The target is a bacterial trehalase-like N-terminal domain-containing protein.

Target sequence: MSKPIEEYGFIGNMLSGALVARDGSMDWLCLPRFDSDACFAALLGTSKHGYWRISPTGESNRPSRRYLPHAPILETTFETKGGIVTLVDFMPLSNDPERVDVVRLVQGV

Starting minibinder: RRILIVPSIRYEKDDDGGKPPVYFYTVVFDEDAPGVEVETRLRARDRRRRIPSEPDPEEAEDFLEIYERIVQ

The two are predicted to dock like this:
């Protein structure tokens, strides 16, 4: 599934990064570095290239997005019949160079 | 408001010969949030990897602490 480039937000940790679509799908991620093989690569074509999607189970309005201040932390807000769901994506810095974490936080309002 | 911690997906690169890096990532949910669905498609070459069924509690608390400091 191909999405327009403007649907993607970026998160990263200075060594690698990920692209997350407005619908909550992480369609690009390389680990541990930008030039590593992709763990998820649906961005390039089809879902068989891998993705990690978190989204409301029902219909929602078009999600809004913002970056939190001073950090590459992407917040996606879904307005649904059951309430508001916030998805927060970030890659925390780690003292261990052999470890890269990708965190996706789901929060209700 | 509560932050729900759900089983994390930990991902170890499967390759044929090099030094495999160890990759981890965590999904954290708020219990009070409306229902969400999690859909994960691994690439065919990665499907043999184990996916941990539970997060390490200390790691999850560390990530939550980082998040809470940022939003304050």
């Amino acid at each position: 599934m191909s999405k327009p480039i403007e649907e993607y937000g970026f998160i990263g940790n200075m060594l690698s990064g990920a692209l997350v679509a407005r619908d909550g799908s992480m369609d690009w991620l390389c680990l541990p570095r930008f030039d590593s093989d992709a763990c998820f690569a649906a961005l390039l074509g089809t879902s068989k290239h891998g993705y990690w999607r978190i989204s409301p189970t029902g219909e929602s309005n078009r999600p809004s997005r913002r970056y939190l201040p001073h950090a590459p932390i992407l917040e996606t807000t879904f307005e649904t019949k059951g309430g508001i769901v916030t998805l927060v994506d970030f890659m925390p810095l780690s003292n261990d160079p052999e470890r890269v974490d990708v965190v996706r936080l789901v929060q209700g309002v | 408001r509560r932050i729900l911690i759900v089983p994390s997906i930990r991902y170890e690169k499967d390759d044929d010969g090099g030094k495999p890096p160890v990759y981890f990532y965590t999904v954290v949910f708020d219990e009070d949030a409306p229902g969400v669905e999690v859909e994960t498609r691994l690439r065919a070459r990665d499907r043999r990897r184990r996916i941990p069924s539970e997060p390490d509690p200390e790691e999850a608390e560390d990530f939550l602490e980082i998040y809470e400091r940022i939003v304050q």

All structures and binding outcomes here are computed predictions, and none has been measured.

Do Y23H and A33V improve complementarity with the target? The binder's Tyr23 rests against target Leu31 and Pro32, while its Ala33 grazes Gln107 and Gly108.

Result: No, predicted binding is about unchanged, and the starting design remains the reference. His23 trades those contacts for backbone hydrogen bonds with target Val100 and Val102, and Val33 meets Val85 and Gln107. Gains and losses may cancel.

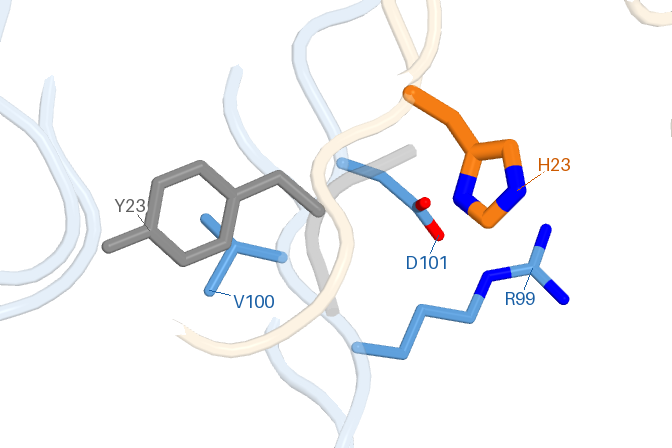
Y23H near target Arg99, Val100 and Asp101, with the old side chain gray, the new one orange and the target blue. Dashes in these pictures mark polar contacts in a single prediction; the text counts only contacts that most of the models share.

Do R1H, Y11W and T26Y do anything to binding? The binder's Arg1 skims target Gly108 and Val109, Tyr11 touches Cys39, and Thr26, in the second strand, pairs its backbone with Val102 and Arg104.

Result: Not really, the candidate is predicted to be neutral and is set aside. The pose shifts: Trp11 reaches target Leu31, Pro32 and Glu98 through Val100, while Tyr26 loses contact. One attachment seems to replace another.

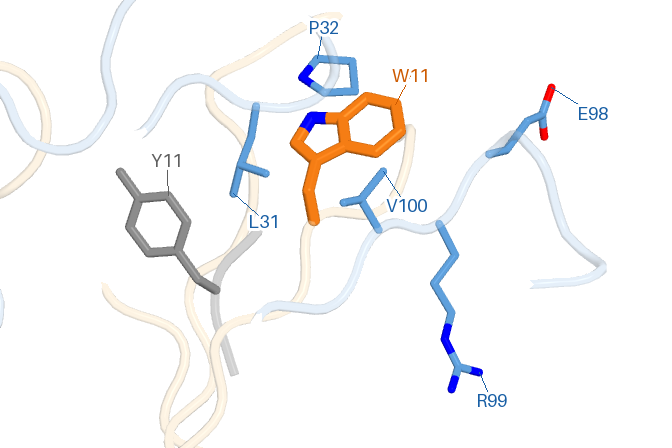
Y11W, poses overlaid, with target Leu31, Pro32 and Glu98 through Val100.

I'm curious: do I5L and V71A leave the target more firmly bound? The binder's Ile5 has no lasting contact, and its helix residue Val71 brushes target Leu68.

Result: Yes, more firmly in the prediction, and this becomes the reference. Neither position gains contacts, but binder Tyr67 now meets target Leu68 and hydrogen bonds to Glu75. The helix may settle better, though neither mutation can be credited alone.

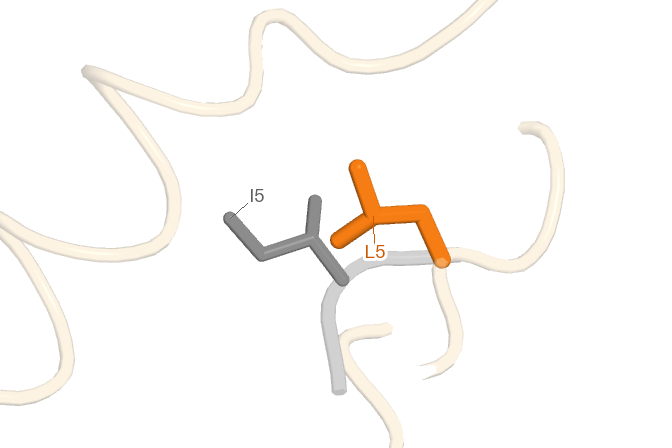
I5L, with no target residue close enough to draw.

Are E39Q, R45V and A71W likely to reinforce the interaction? In the binder's third strand, Glu39 touches target Tyr51 and pairs with Arg53's backbone. Arg45 grazes target Asp37 and Ala38, and Ala71 grazes Leu68.

Result: No, it is likely undermined severely, and the reference stays. The candidate cannot be placed reliably. Lost charges or tryptophan crowding the helix could be responsible.

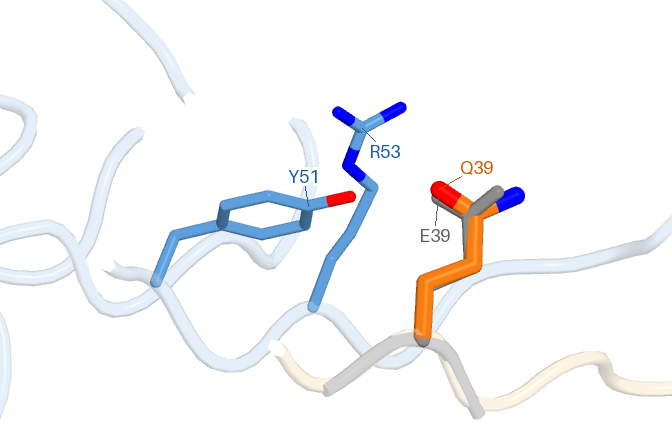
E39Q beside target Tyr51 and Arg53.

Is binding worse or better with P20R and E37I? The binder's loop residue Pro20 makes no regular contact, while Glu37 pairs with target Ser55's backbone and touches Thr57.

Result: Worse, by prediction, so neither is kept. The pose becomes uncertain. Isoleucine may suit these polar neighbors poorly, or losing proline may loosen the loop.

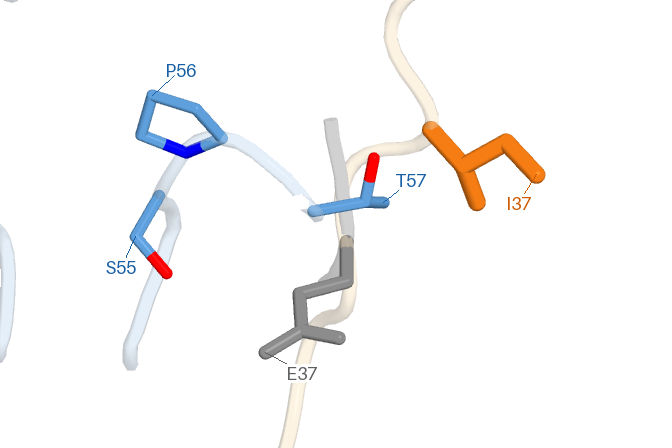
E37I on the earlier pose, with target Ser55, Pro56 and Thr57.

Does a candidate with F29E and D46S gain or lose affinity? The binder's Phe29 lies against target Val106 and bonds to its backbone, while Asp46 skims Ala38 and Cys39.

Result: It loses predicted affinity and is dropped. No dependable pose emerges. Putting a charge against a hydrophobic valine is a plausible cause, but the mutations are not separated.

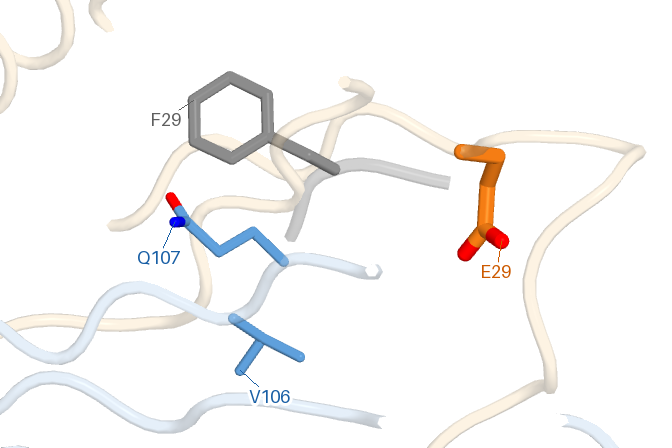
F29E on the earlier pose, with target Val106 and Gln107.

Do E59L and Y67R improve the fit? On the binder's helix, Glu59 forms a salt bridge with target Arg99, and Tyr67 contacts Leu68, Val88 and Leu105 while hydrogen bonding to Glu75.

Result: No, modelled binding worsens, and the reference holds. The placement is unreliable, but leucine cannot form the salt bridge, and arginine probably replaces a ring poorly among nonpolar residues.

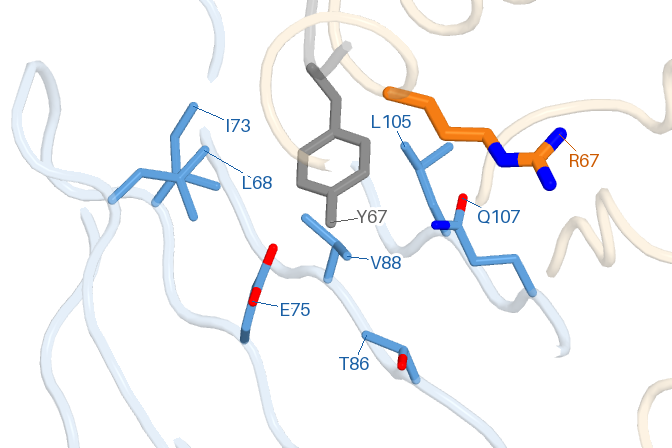
Y67R on the earlier pose, among target Leu68, Glu75, Val88 and Leu105.

Do P7Y, I9L and Y11W affect binding at all? All lie in the binder's first strand, where Pro7 and Ile9 have no steady partner and Tyr11 touches target Cys39.

Result: Yes, they strengthen predicted binding, giving a new reference. Tyr7 covers target Trp52, Ile54 and Val106; Leu9 meets Leu29, Phe40 and Trp52; and Trp11 reaches Leu31, Pro32 and Glu98 through Val100. Their backbones bond to target Arg104, Val102 and Val100, taking over the pairing first held by the second strand. Removing proline frees a backbone NH, which may help. Trp11 made the same contacts in an earlier neutral candidate, so the combination probably matters.

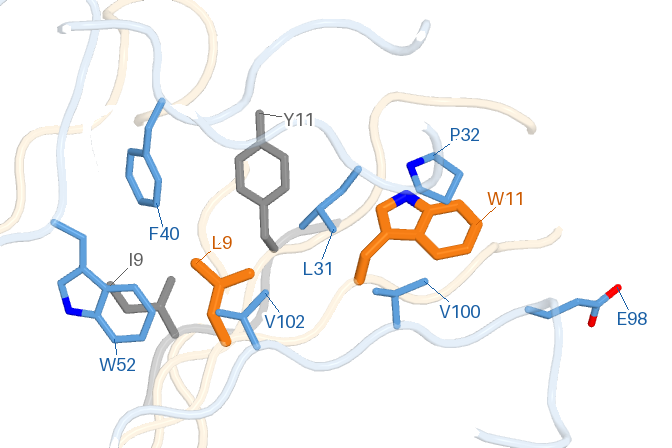
Y11W and I9L, poses overlaid, with target Leu31, Pro32, Phe40, Trp52 and Val100.

I wonder whether R10W and F24I make the hold firmer. The binder's Arg10 forms a salt bridge with target Asp101 and lies against the like-charged Arg99. Its Phe24 contacts target Trp52.

Result: No, the computed hold is far weaker, and both are discarded. Trp10 keeps both neighbors but cannot form the salt bridge, and Ile24 scarcely reaches Trp52. Either loss could matter.

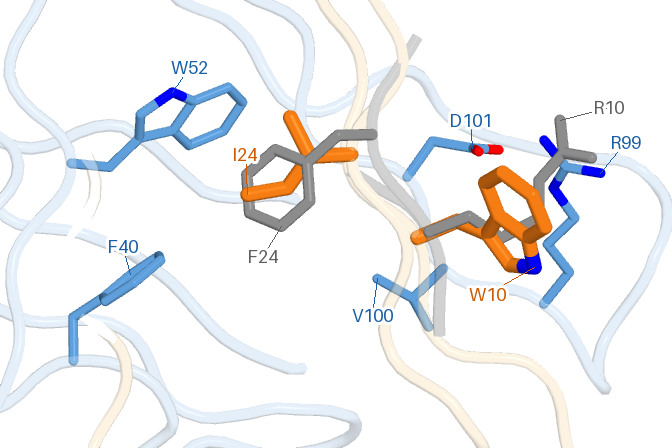
R10W and F24I, with target Phe40, Trp52, Arg99 and Asp101.

Are L4V and I70L likely to reinforce the interaction? The binder's Leu4 bonds to target Val106's backbone and touches Gln107 and Gly108, while Ile70 meets Ile73.

Result: No, it is likely left as is, and so is the reference. Leu70 keeps its partner, whereas Val4 and the residues before it lose contacts. This end of the strand seems to tolerate loosening.

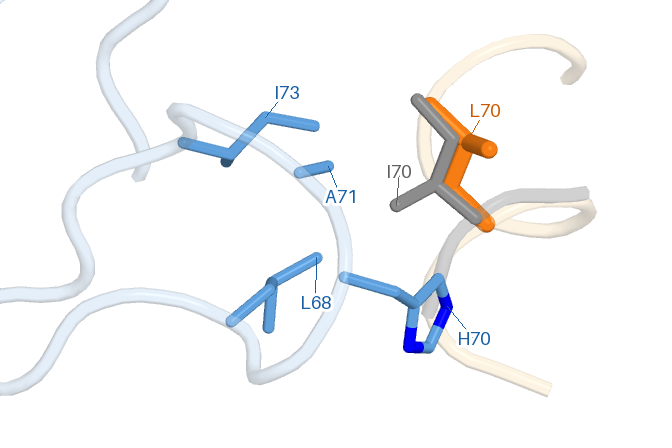
I70L near target Leu68, Ala71 and Ile73.

Is binding better or worse with K13L and V27L? The binder's Lys13 holds target Glu98 through both a backbone hydrogen bond and a salt bridge. Val27 has no persistent contact.

Result: Worse in the model, so neither carries forward. Leu13 keeps the backbone bond without the salt bridge, Leu27 stays clear of the target, and binder Glu59 approaches the like-charged target Asp101. Poorer electrostatics could contribute, as could a change within the binder's fold.

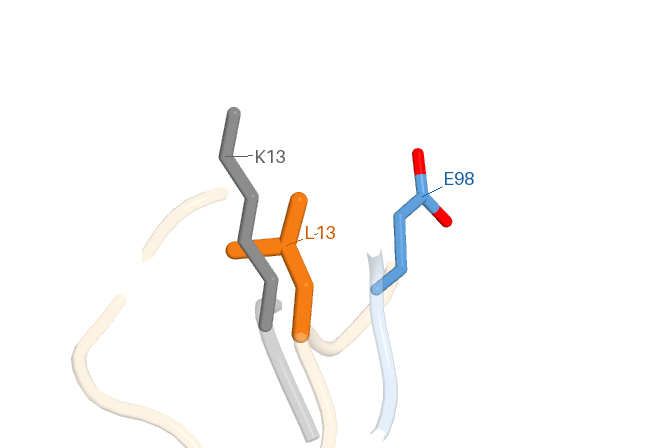
K13L beside target Glu98.

Is affinity gained or lost with R10F and K13H? The binder's Arg10 and Lys13 form salt bridges with target Asp101 and Glu98, respectively.

Result: Much predicted affinity is lost, and the candidate is dropped. Neither new residue keeps steady contact, and backbone bonds to target Val106 and Gly108 disappear. Removing both charges may unsettle the whole strand.

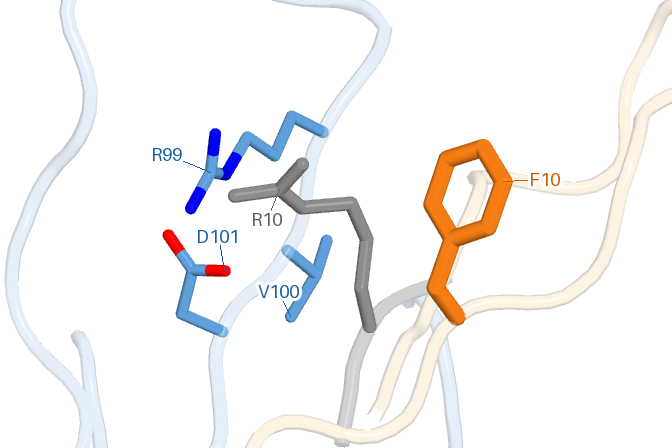
R10F near target Arg99, Val100 and Asp101.

Do A44P and I70L improve complementarity? The binder's loop residue Ala44 has no regular partner, and Ile70 touches target Ile73.

Result: No, computed binding is about the same, and the reference stands. Pro44 only brushes target Lys48 and Leu70 still meets Ile73, so the interface hardly changes.

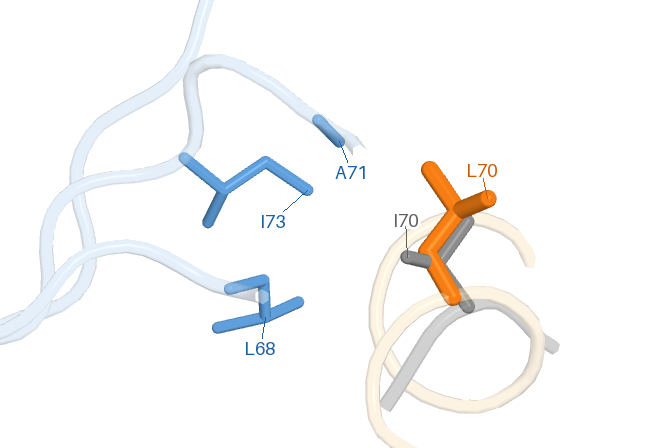
I70L with target Leu68, Ala71 and Ile73.

Do S8V and T40M do anything to binding? The binder's Ser8 skims target Trp52, Val102 and Val103, and Thr40, in the third strand, touches Trp52.

Result: Yes, they greatly strengthen predicted binding, and this becomes the reference. Met40 spans target Phe40 and Trp52, binder Leu42 joins Cys39 and Phe40, and binder Arg43 bonds to Cys39's backbone. Flexible, nonpolar methionine plausibly fills this aromatic patch better. Val8 makes little contact but may stabilize its strand, so the credit cannot be divided.

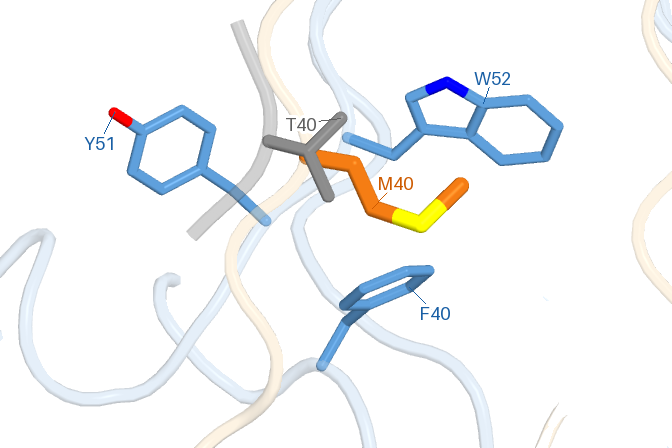
T40M with target Phe40, Tyr51 and Trp52.

I'd like to know whether R1G, K13L and R43A bind the target more firmly. The binder's Arg1 grazes target Gly108 and Val109, Lys13 pairs with Glu98, and Arg43 touches Cys39, Ala41 and His49.

Result: No, about as firmly by prediction, so none is kept. Gly1 remains peripheral, and Leu13 and Ala43 retain their backbone bonds. The Glu98 salt bridge goes, while one appears between binder Glu39 and target Arg53. Lysine at 13 therefore seems dispensable in this setting.

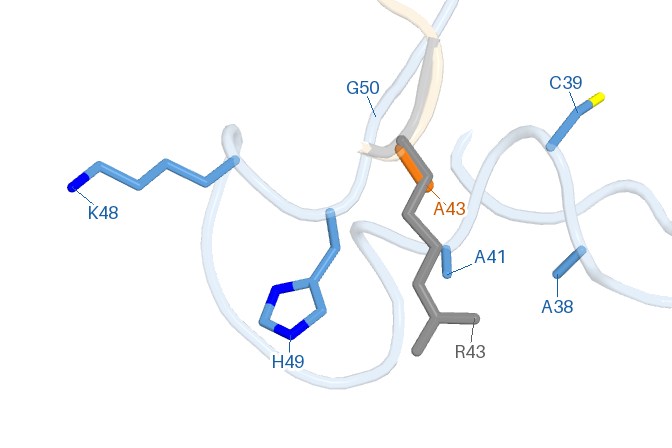
R43A near target Cys39, Ala41 and His49.

Are R43A and I70L likely to reinforce the interaction? The binder's Arg43 bonds to target Cys39's backbone and touches Ala41 and His49, while Ile70 now meets Leu68 and Ala71.

Result: No, it is likely left as is, with no change of reference. Ala43 keeps the backbone bond and the His49 contact, and Leu70 touches only lightly. At position 43, backbone seems to matter more than side chain.

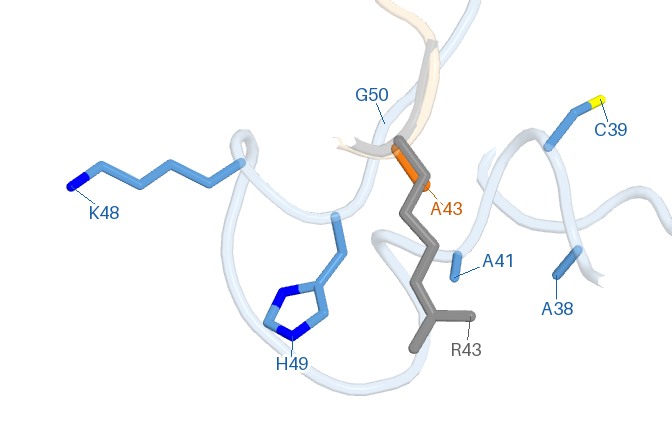
R43A with target Ala38, Cys39, Ala41 and His49.

Is binding worse or better with P21L and I70L? The binder's loop residue Pro21 has no lasting contact, and Ile70 rests against target Leu68 and Ala71.

Result: Predicted binding is far worse, and both are discarded. Leu21 finds no partner, Leu70 shifts to target Ile73, and binder Lys19 loses its salt bridge with target Asp37. Since I70L appears in several neutral candidates, suspicion falls on losing proline, which may shape the loop.

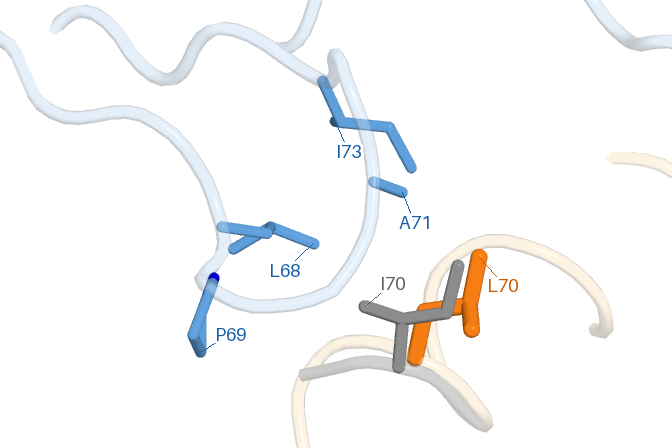
I70L near target Leu68, Pro69, Ala71 and Ile73.

Does a candidate with L9V, R10Y and V38L gain or lose affinity? The binder's Leu9 contacts target Phe40, Trp52 and Val102, Arg10 pairs with Asp101, and Val38 touches Ile54.

Result: It loses a great deal of predicted affinity and is dropped. Leu38 keeps its partner, but Val9 moves to target Arg99, and Tyr10 takes over Trp11's backbone bond with target Val100. The strand appears to slip out of register, giving up the aromatic patch and the salt bridge.

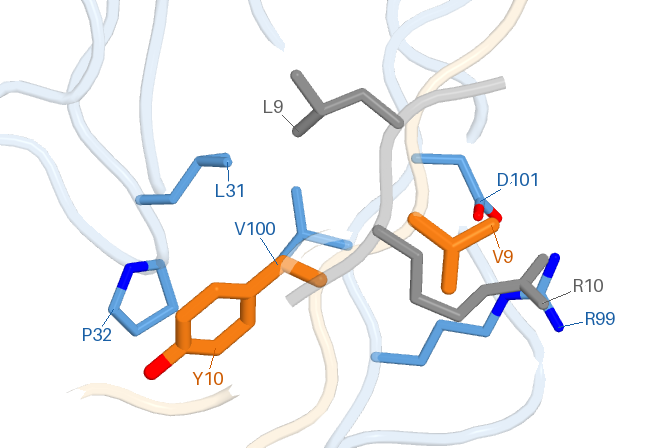
L9V and R10Y, poses overlaid, with target Leu31, Pro32 and Arg99 through Asp101.

The best design overall carries I5L, P7Y, S8V, I9L, Y11W, T40M and V71A, and is predicted to bind far better than the starting one.

Final sequence: RRILLVYVLRWEKDDDGGKPPVYFYTVVFDEDAPGVEVEMRLRARDRRRRIPSEPDPEEAEDFLEIYERIAQ

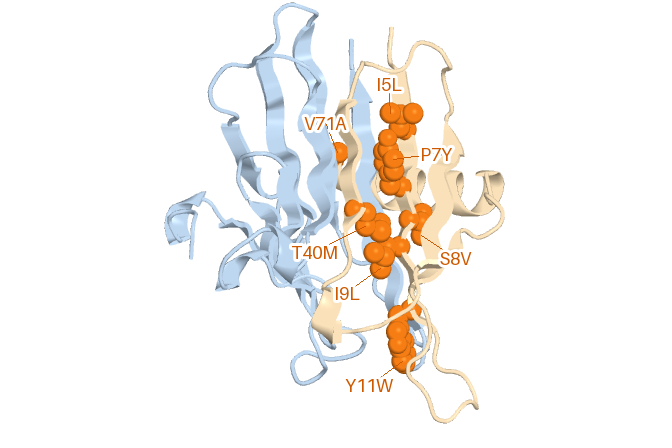
The final complex, target pale blue and binder pale orange, with mutated side chains as orange spheres.

The predictions favor a binder that pairs its first strand with target Val100 through Val106 and its third with Tyr51 through Ser55. Between them, target Phe40, Trp52 and Ile54 suit substantial hydrophobic side chains, here Tyr7, Leu9 and Met40, while binder Trp11 covers target Leu31 and Pro32. Arginine at binder position 10 is favored opposite Asp101. On the helix, the favored arrangement keeps Glu59 facing target Arg99, with Phe63 and Tyr67 on the nonpolar surface around Val103 and Leu105.

Binder positions 1, 4, 43 and 44 appear more forgiving. The predictions argue against aromatics at 10, charges at 29 or 67, tryptophan at 71 and removing Pro21, although each was tried only alongside other mutations.